# Mutating a minibinder against an Allomyces F5/8 type C domain

The surface the binder covers is a group of strands and neighbouring loops on an F5/8 type C domain-containing protein from Allomyces macrogynus, where positively charged side chains lie beside nonpolar ones. Every structure here is a computational estimate, as is every gain, loss or unchanged result; none is measured.

Target sequence: MTSLLGDNCTDIRVTSVLYNNIAESGPQNMTDGDPSTAWFSADERPHVIKIHFRRPVHVHAVTMAFVENRGALSCTVAVPSVPTWTMRPKHALTEPQTFVAPDNVKAVALNLLSIMIPRGSGTVLGQVAISHLDVVGVEAQPVPHPAE

Starting binder, 63 residues: SMTKKERLAEVLKKYLEKKGIKIDEEPDVWEFGDEYIADYKYKGKIYFILEEELEEIEKELEQ

Computed backbone of the complex, before any changes:
């Protein structure tokens, strides 16, 4: 099992960025390996993280870390063909938190993973900020070894 | 017949055209549980629109 947010991850999009300042507060800050940087959202609408994979994957776990006072009580993960998966983070904890996927989620090969923080689910100020995000799992089909 | 996904995509395209917004790429509409969410990219920025907002826009376009 390994991080799925490497070369197979083609895009990460978020609902909003504080002051539209992508360089300072954009989604790239969730995956840059620097805990002092974060994605900061801009408003109280439901917050969505949309992740695209070029090749299908099986998701085994999600890890996230919040900025102090910018956490969430609930995150809902959409996976095709199965009920949504709910993660219940400790919103005040700034250390990384890992959520193991249910078996029915692990069984799905997917190219799109979506995570929503629903309205009212727990930002203290209506904003969220995530300093670290990772998705761990496997690619659905191993690439065959070349004969040489 | 047009699927709900296709209808909502058309609603979004009509709205953006009416507002004079020339998007950077084709918009996307995808399922989140039992609802749809859309996004588009304009001048390098990403904009999300929820299904209920698209339905409100659809009503405005019909006026």

The binder presents three strands to this surface. Its Glu25, Asp28 and Asp39 pair with target Arg13 and Lys50, while its Trp30, Phe32, Ile46, Phe48 and Leu50 supply nonpolar contact. Each variant is made from, and compared with, the working design, the best one up to that point.

1. Trp30 to Tyr sends computed binding sharply down. In the binder's first strand, the tryptophan rests against target Lys50 and Leu112 and hydrogen-bonds to Ser114. The variant cannot be placed reliably, which suggests that tyrosine's smaller ring cannot combine that coverage with the hydrogen bond.

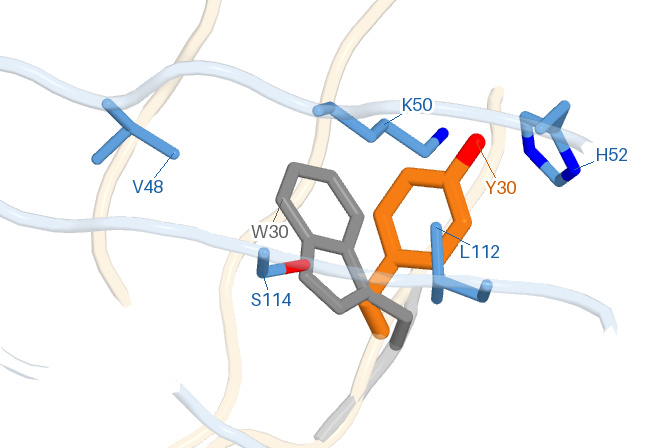
Trp30 to Tyr overlaid on the earlier pose near target Lys50, Leu112 and Ser114, with the old side chain gray, the new one orange and target residues blue. In every panel, a dashed line is a polar contact in that particular model; a bond that most other predictions lack is treated as absent in the text.

2. Lys41 to Tyr with Lys45 to Gln leaves the binder far less likely to bind, by the model. Lys41, in the second strand, only grazes target Arg13, and Lys45, in the third, lies against target Asn20. No dependable pose emerges, and these modest contacts do not explain so large a loss.

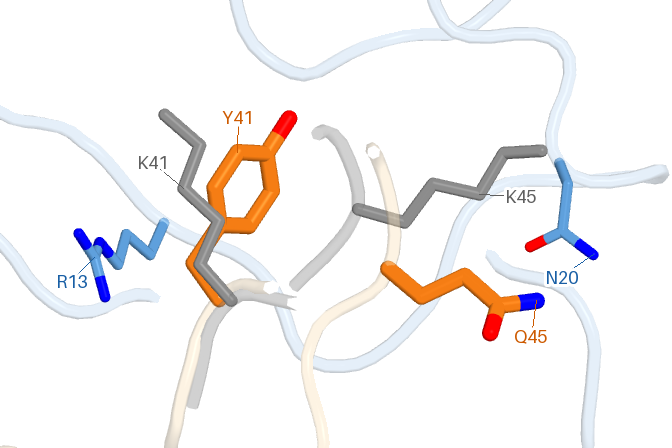
Lys41 to Tyr and Lys45 to Gln overlaid on the earlier pose, with target Arg13 and Asn20.

3. With Phe48 to Leu and Ile49 to Gln, the modelled interface deteriorates severely. Phe48, in the third strand, spans target Arg13, Val14, Thr15, Val48 and Lys50, whereas Ile49 just brushes target Arg45. The variant's placement is uncertain. Losing the broad aromatic ring is the likelier cause, though the mutations are not separated.

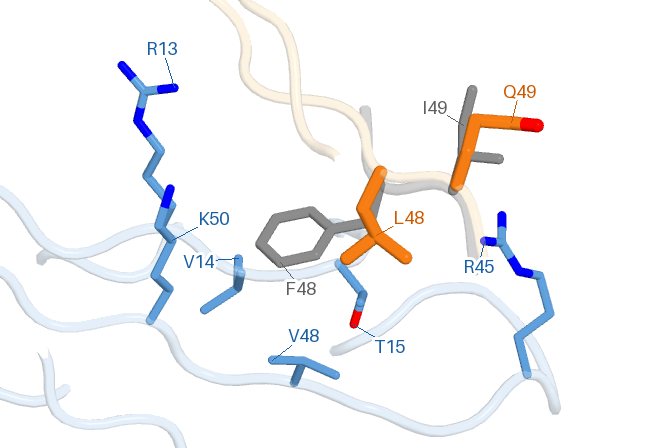
Phe48 to Leu and Ile49 to Gln overlaid on the earlier pose, with target Arg13, Val14, Thr15, Arg45, Val48 and Lys50.

4. Asp28 to Glu lowers computed binding greatly. The first-strand aspartate forms a salt bridge with target Lys50. Glutamate keeps the charge and adds one methylene, yet the model finds no convincing pose, so the reach of this side chain appears to matter.

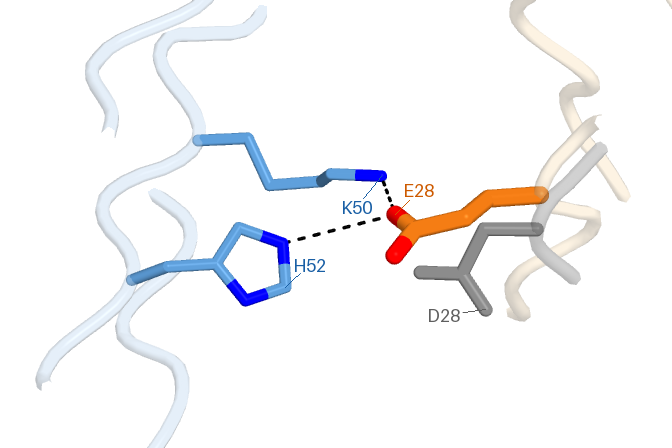
Asp28 to Glu beside target Lys50 and His52.

5. Lys14 to Arg with Leu50 to Phe raises computed binding. Binder position 14, in the first helix, makes no lasting target contact either way. In the third strand, Leu50 meets target Pro46, and Phe50 extends that contact to Thr15 and Val48. The wider ring plausibly covers this largely nonpolar patch better, although it is not tested alone. Both mutations enter the working design.

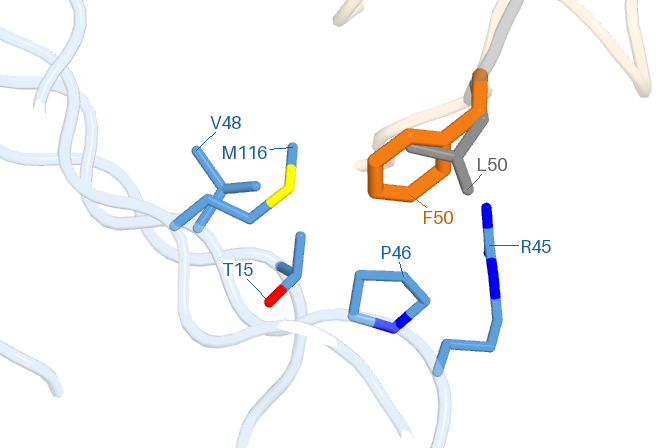
Leu50 to Phe with target Thr15, Pro46 and Val48.

6. Asp24 to Glu with Ile46 to Ala makes the modelled interface much worse. Binder loop position 24 has no stable target contact before or after. Ala46, in the third strand, still meets target Arg13, and binder Asp39 gains contact with target Lys50. A methyl group may cover too little of the arginine's long side chain.

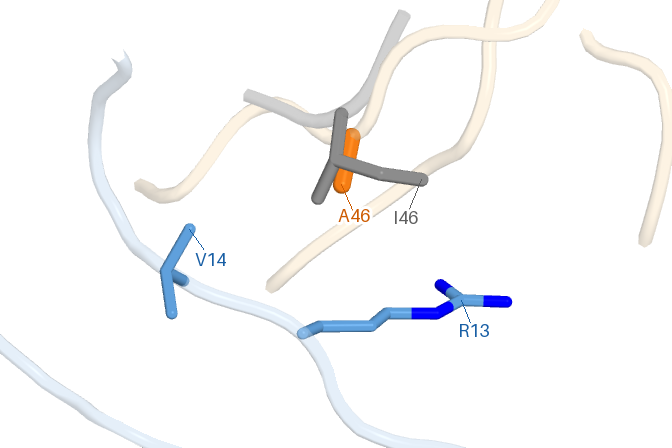
Ile46 to Ala beside target Arg13 and Val14.

7. Tyr36 to Phe with Ile46 to Ala is less likely to bind, by the model. Neither ring at position 36, in the binder's second strand, engages the target consistently. Ala46 again touches target Arg13, and binder Asp39 again adds contact with target Lys50. The contacts do not show why this loss is milder than the previous one.

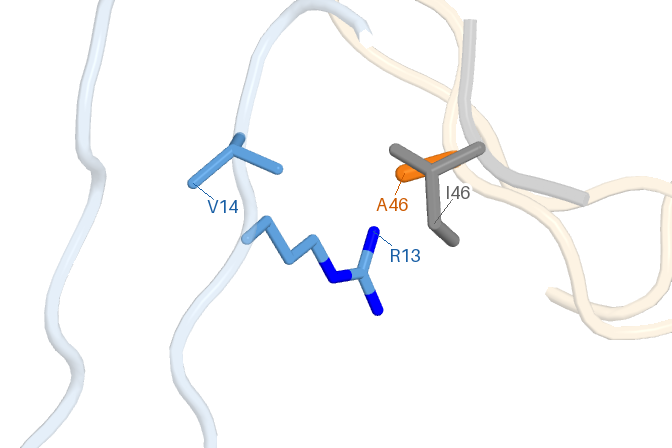
Ile46 to Ala in this variant, with target Arg13 and Val14.

8. After Asp39 to Arg and Phe50 to Val, computed binding falls steeply. Asp39, in the second strand, bridges target Arg13 and Lys50, so arginine would put a positive charge among positive charges. Valine offers target Thr15, Pro46 and Val48 much less surface than the ring does. Either change could account for the lack of a reliable pose.

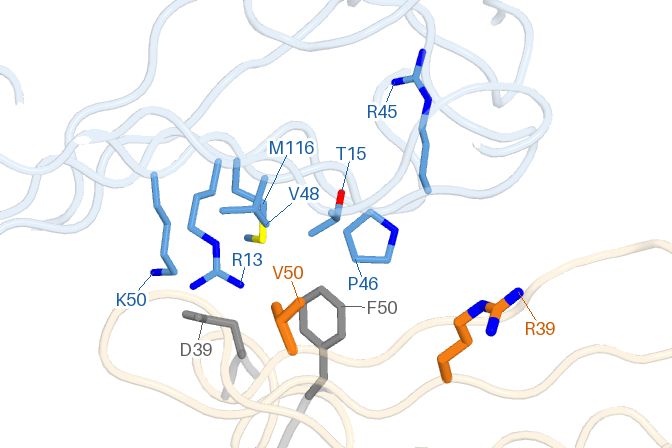
Asp39 to Arg and Phe50 to Val, with target Arg13, Thr15, Pro46, Val48 and Lys50.

9. Ile37 to Leu with Phe50 to Glu badly weakens the modelled interface. Ile37, in the second strand, makes only glancing contact with target Val48 and Met116. Glutamate would bring a charge to the mostly nonpolar patch under binder Phe50, which seems the larger disturbance, but there is no trustworthy pose to confirm it.

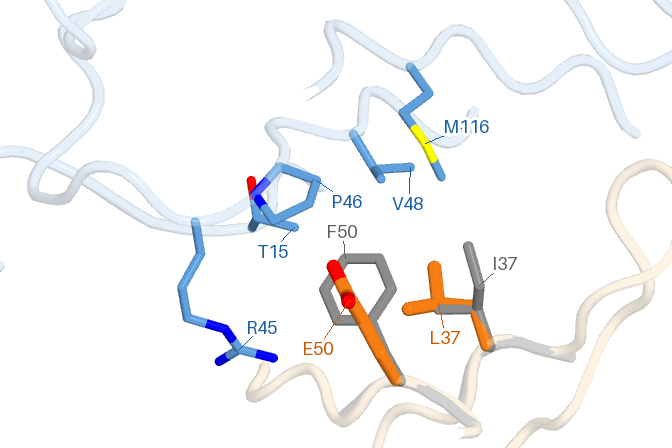
Ile37 to Leu and Phe50 to Glu overlaid on the earlier pose, with target Thr15, Pro46, Val48 and Met116.

10. Ile46 to Ala, on its own, brings computed binding far down. The alanine keeps contact with target Arg13, while binder Lys41 gains contact with that arginine and binder Asp39 with target Lys50. This mutation therefore suffices for a loss, despite the added contacts. Isoleucine's bulk probably supports Arg13 in a way that its neighbours cannot replace.

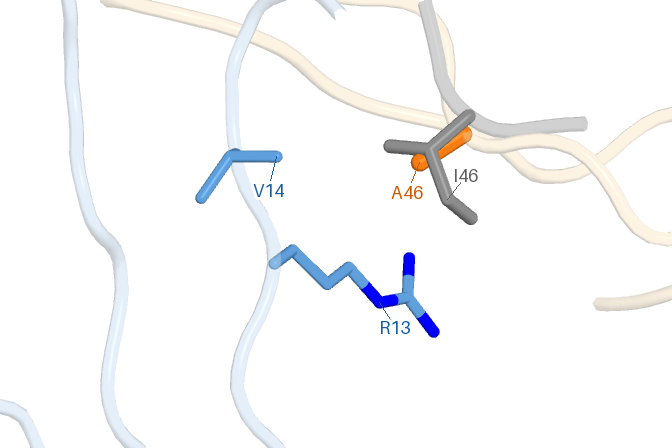
The lone Ile46 to Ala mutation near target Arg13 and Val14.

11. With Glu35 to Met, the modelled interface improves. The second-strand glutamate scarcely reaches target Met116, whereas methionine settles against it. A flexible nonpolar side chain presumably suits that neighbour better than a carboxylate, which prefers water. Met35 joins the working design.

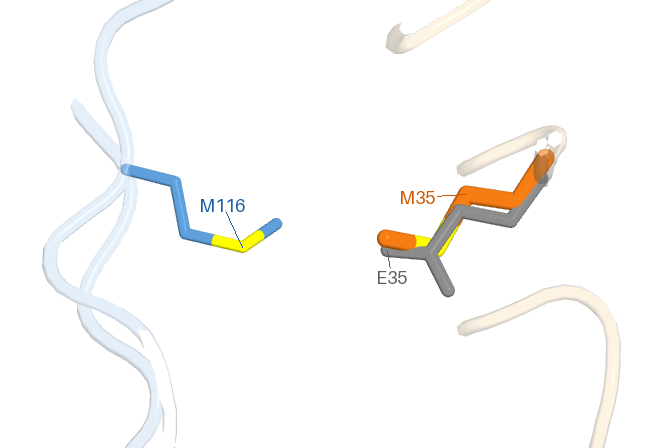
Glu35 to Met beside target Met116.

12. Asp39 to Gln with Phe50 to Met is much less likely to bind, by the model. Neutral glutamine cannot keep the salt bridges to target Arg13 and Lys50, and methionine lacks the flat ring that lies on target Pro46 and Val48. The pose becomes uncertain, and the loss cannot be divided between them.

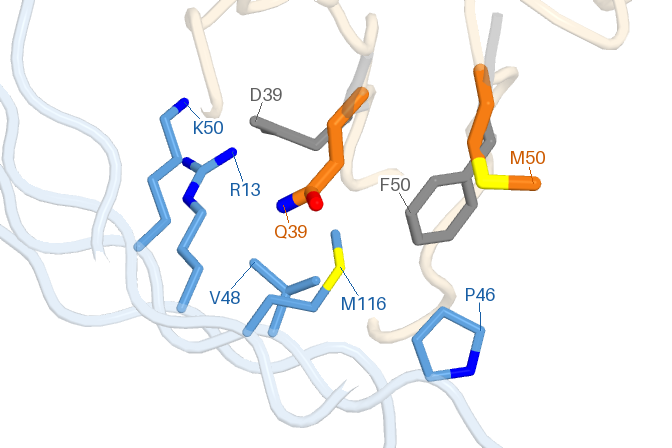
Asp39 to Gln and Phe50 to Met overlaid on the earlier pose, with target Arg13, Pro46, Val48 and Lys50.

13. Lys45 to Asn leaves computed binding about level. In the working design the lysine now only skims target Asn20, and asparagine makes no persistent contact. That touch appears dispensable, which casts some suspicion on Lys41 to Tyr in variant 2. The working design keeps Lys45.

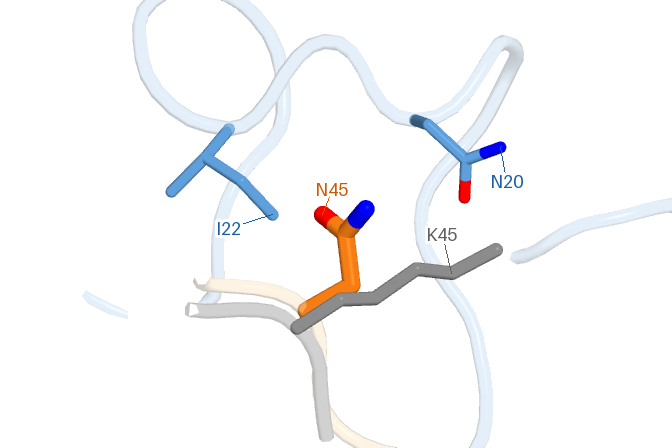
Lys45 to Asn near target Asn20 and Ile22.

14. Lys45 to Ser with Phe48 to Trp produces a large drop in computed binding. Lys45 has little contact to lose, but Phe48 fits against target Arg13, Val14, Thr15 and Val48. The variant has no reliable placement. Tryptophan may be the wrong shape for that site, even though it is aromatic.

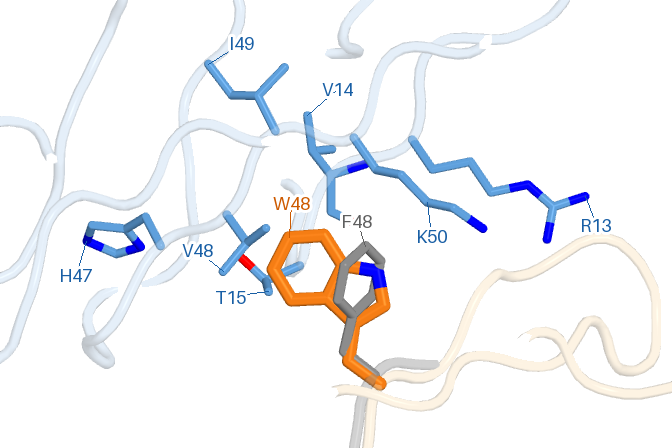
Phe48 to Trp overlaid on the earlier pose, with target Arg13, Val14, Thr15 and Val48.

15. Ile23 to Ala with Tyr40 to Phe makes the design more likely to bind, by the model. Neither binder position, 23 in a loop or 40 in the second strand, holds a contact with the target before or after, so contacts do not explain the gain. An effect on the binder's own fold is possible. Both mutations are carried forward.

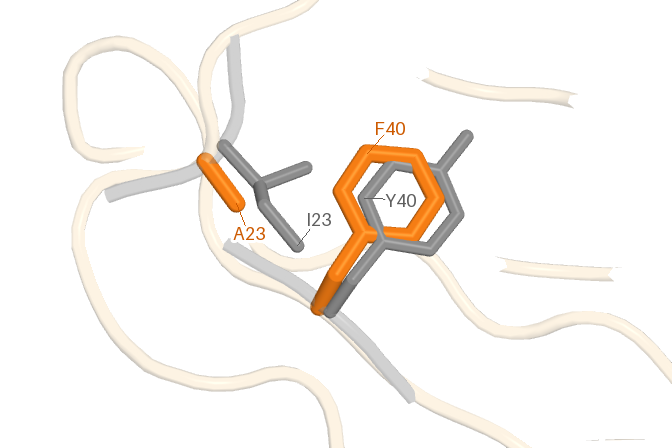
Ile23 to Ala and Tyr40 to Phe, with no target residue close enough to be drawn.

16. Under Glu31 to Pro and Lys45 to Asn, the modelled interface holds roughly steady. Pro31, in the first strand, gains a faint touch on target Ala78 that glutamate lacks, and Asn45 brushes target Asn20 as the lysine does. Such marginal contacts seem to count for little, and neither mutation is kept.

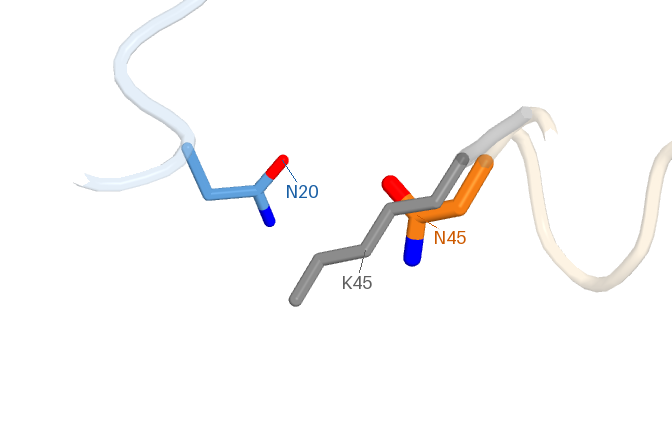
Lys45 to Asn with target Asn20.

17. Phe48 to Lys with Phe50 to Ile drives computed binding far lower. Both rings leave the patch running from target Arg13 through Thr15 to Pro46 and Val48, and the model cannot settle on a pose. Lysine would add positive charge near Arg13, and isoleucine would cover less surface; either may contribute.

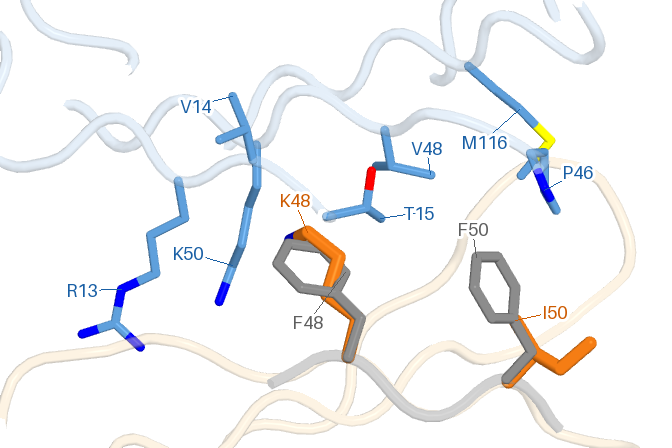
Phe48 to Lys and Phe50 to Ile overlaid on the earlier pose, with target Arg13, Val14, Thr15, Pro46 and Val48.

The best design overall is variant 15, which carries Lys14 to Arg, Ile23 to Ala, Glu35 to Met, Tyr40 to Phe and Leu50 to Phe. Its computed binding is far above that of the starting binder, and its interface is predicted with confidence.

Final binder: SMTKKERLAEVLKRYLEKKGIKADEEPDVWEFGDMYIADFKYKGKIYFIFEEELEEIEKELEQ

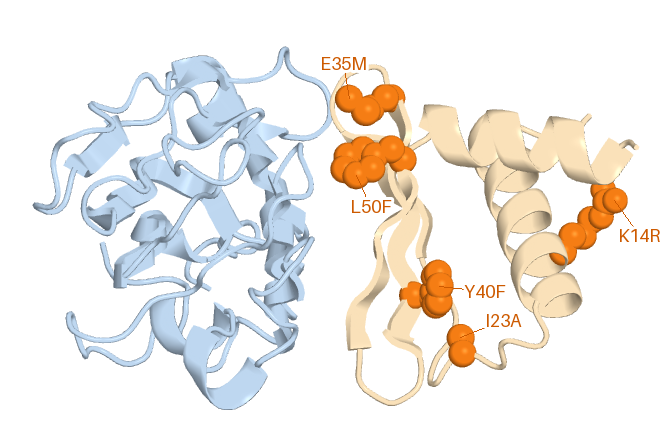
The whole final complex, with the target pale blue, the binder pale orange and side chains that differ from the start as orange spheres.

Against this target, the predictions favor acidic residues facing Arg13 and Lys50, supplied by binder Glu25, Asp28 and Asp39, with the shorter aspartate preferred at 28. They favor tryptophan at binder position 30, against target Lys50, Leu112 and Ser114, a bulky nonpolar residue at 46 against target Arg13, and methionine at 35 against target Met116. Phenylalanines at binder positions 48 and 50 cover target Arg13 to Thr15, Pro46 and Val48. Binder Phe32 covers target Thr76, Ala78 and Ser114 to Met116, but is never varied.

The predictions argue against shrinking binder Trp30 or Ile46 and against lengthening Asp28. They also discourage replacing Asp39, Phe48 or Phe50, although those losses all come from paired mutations. Binder position 45 tolerates asparagine with no predicted benefit.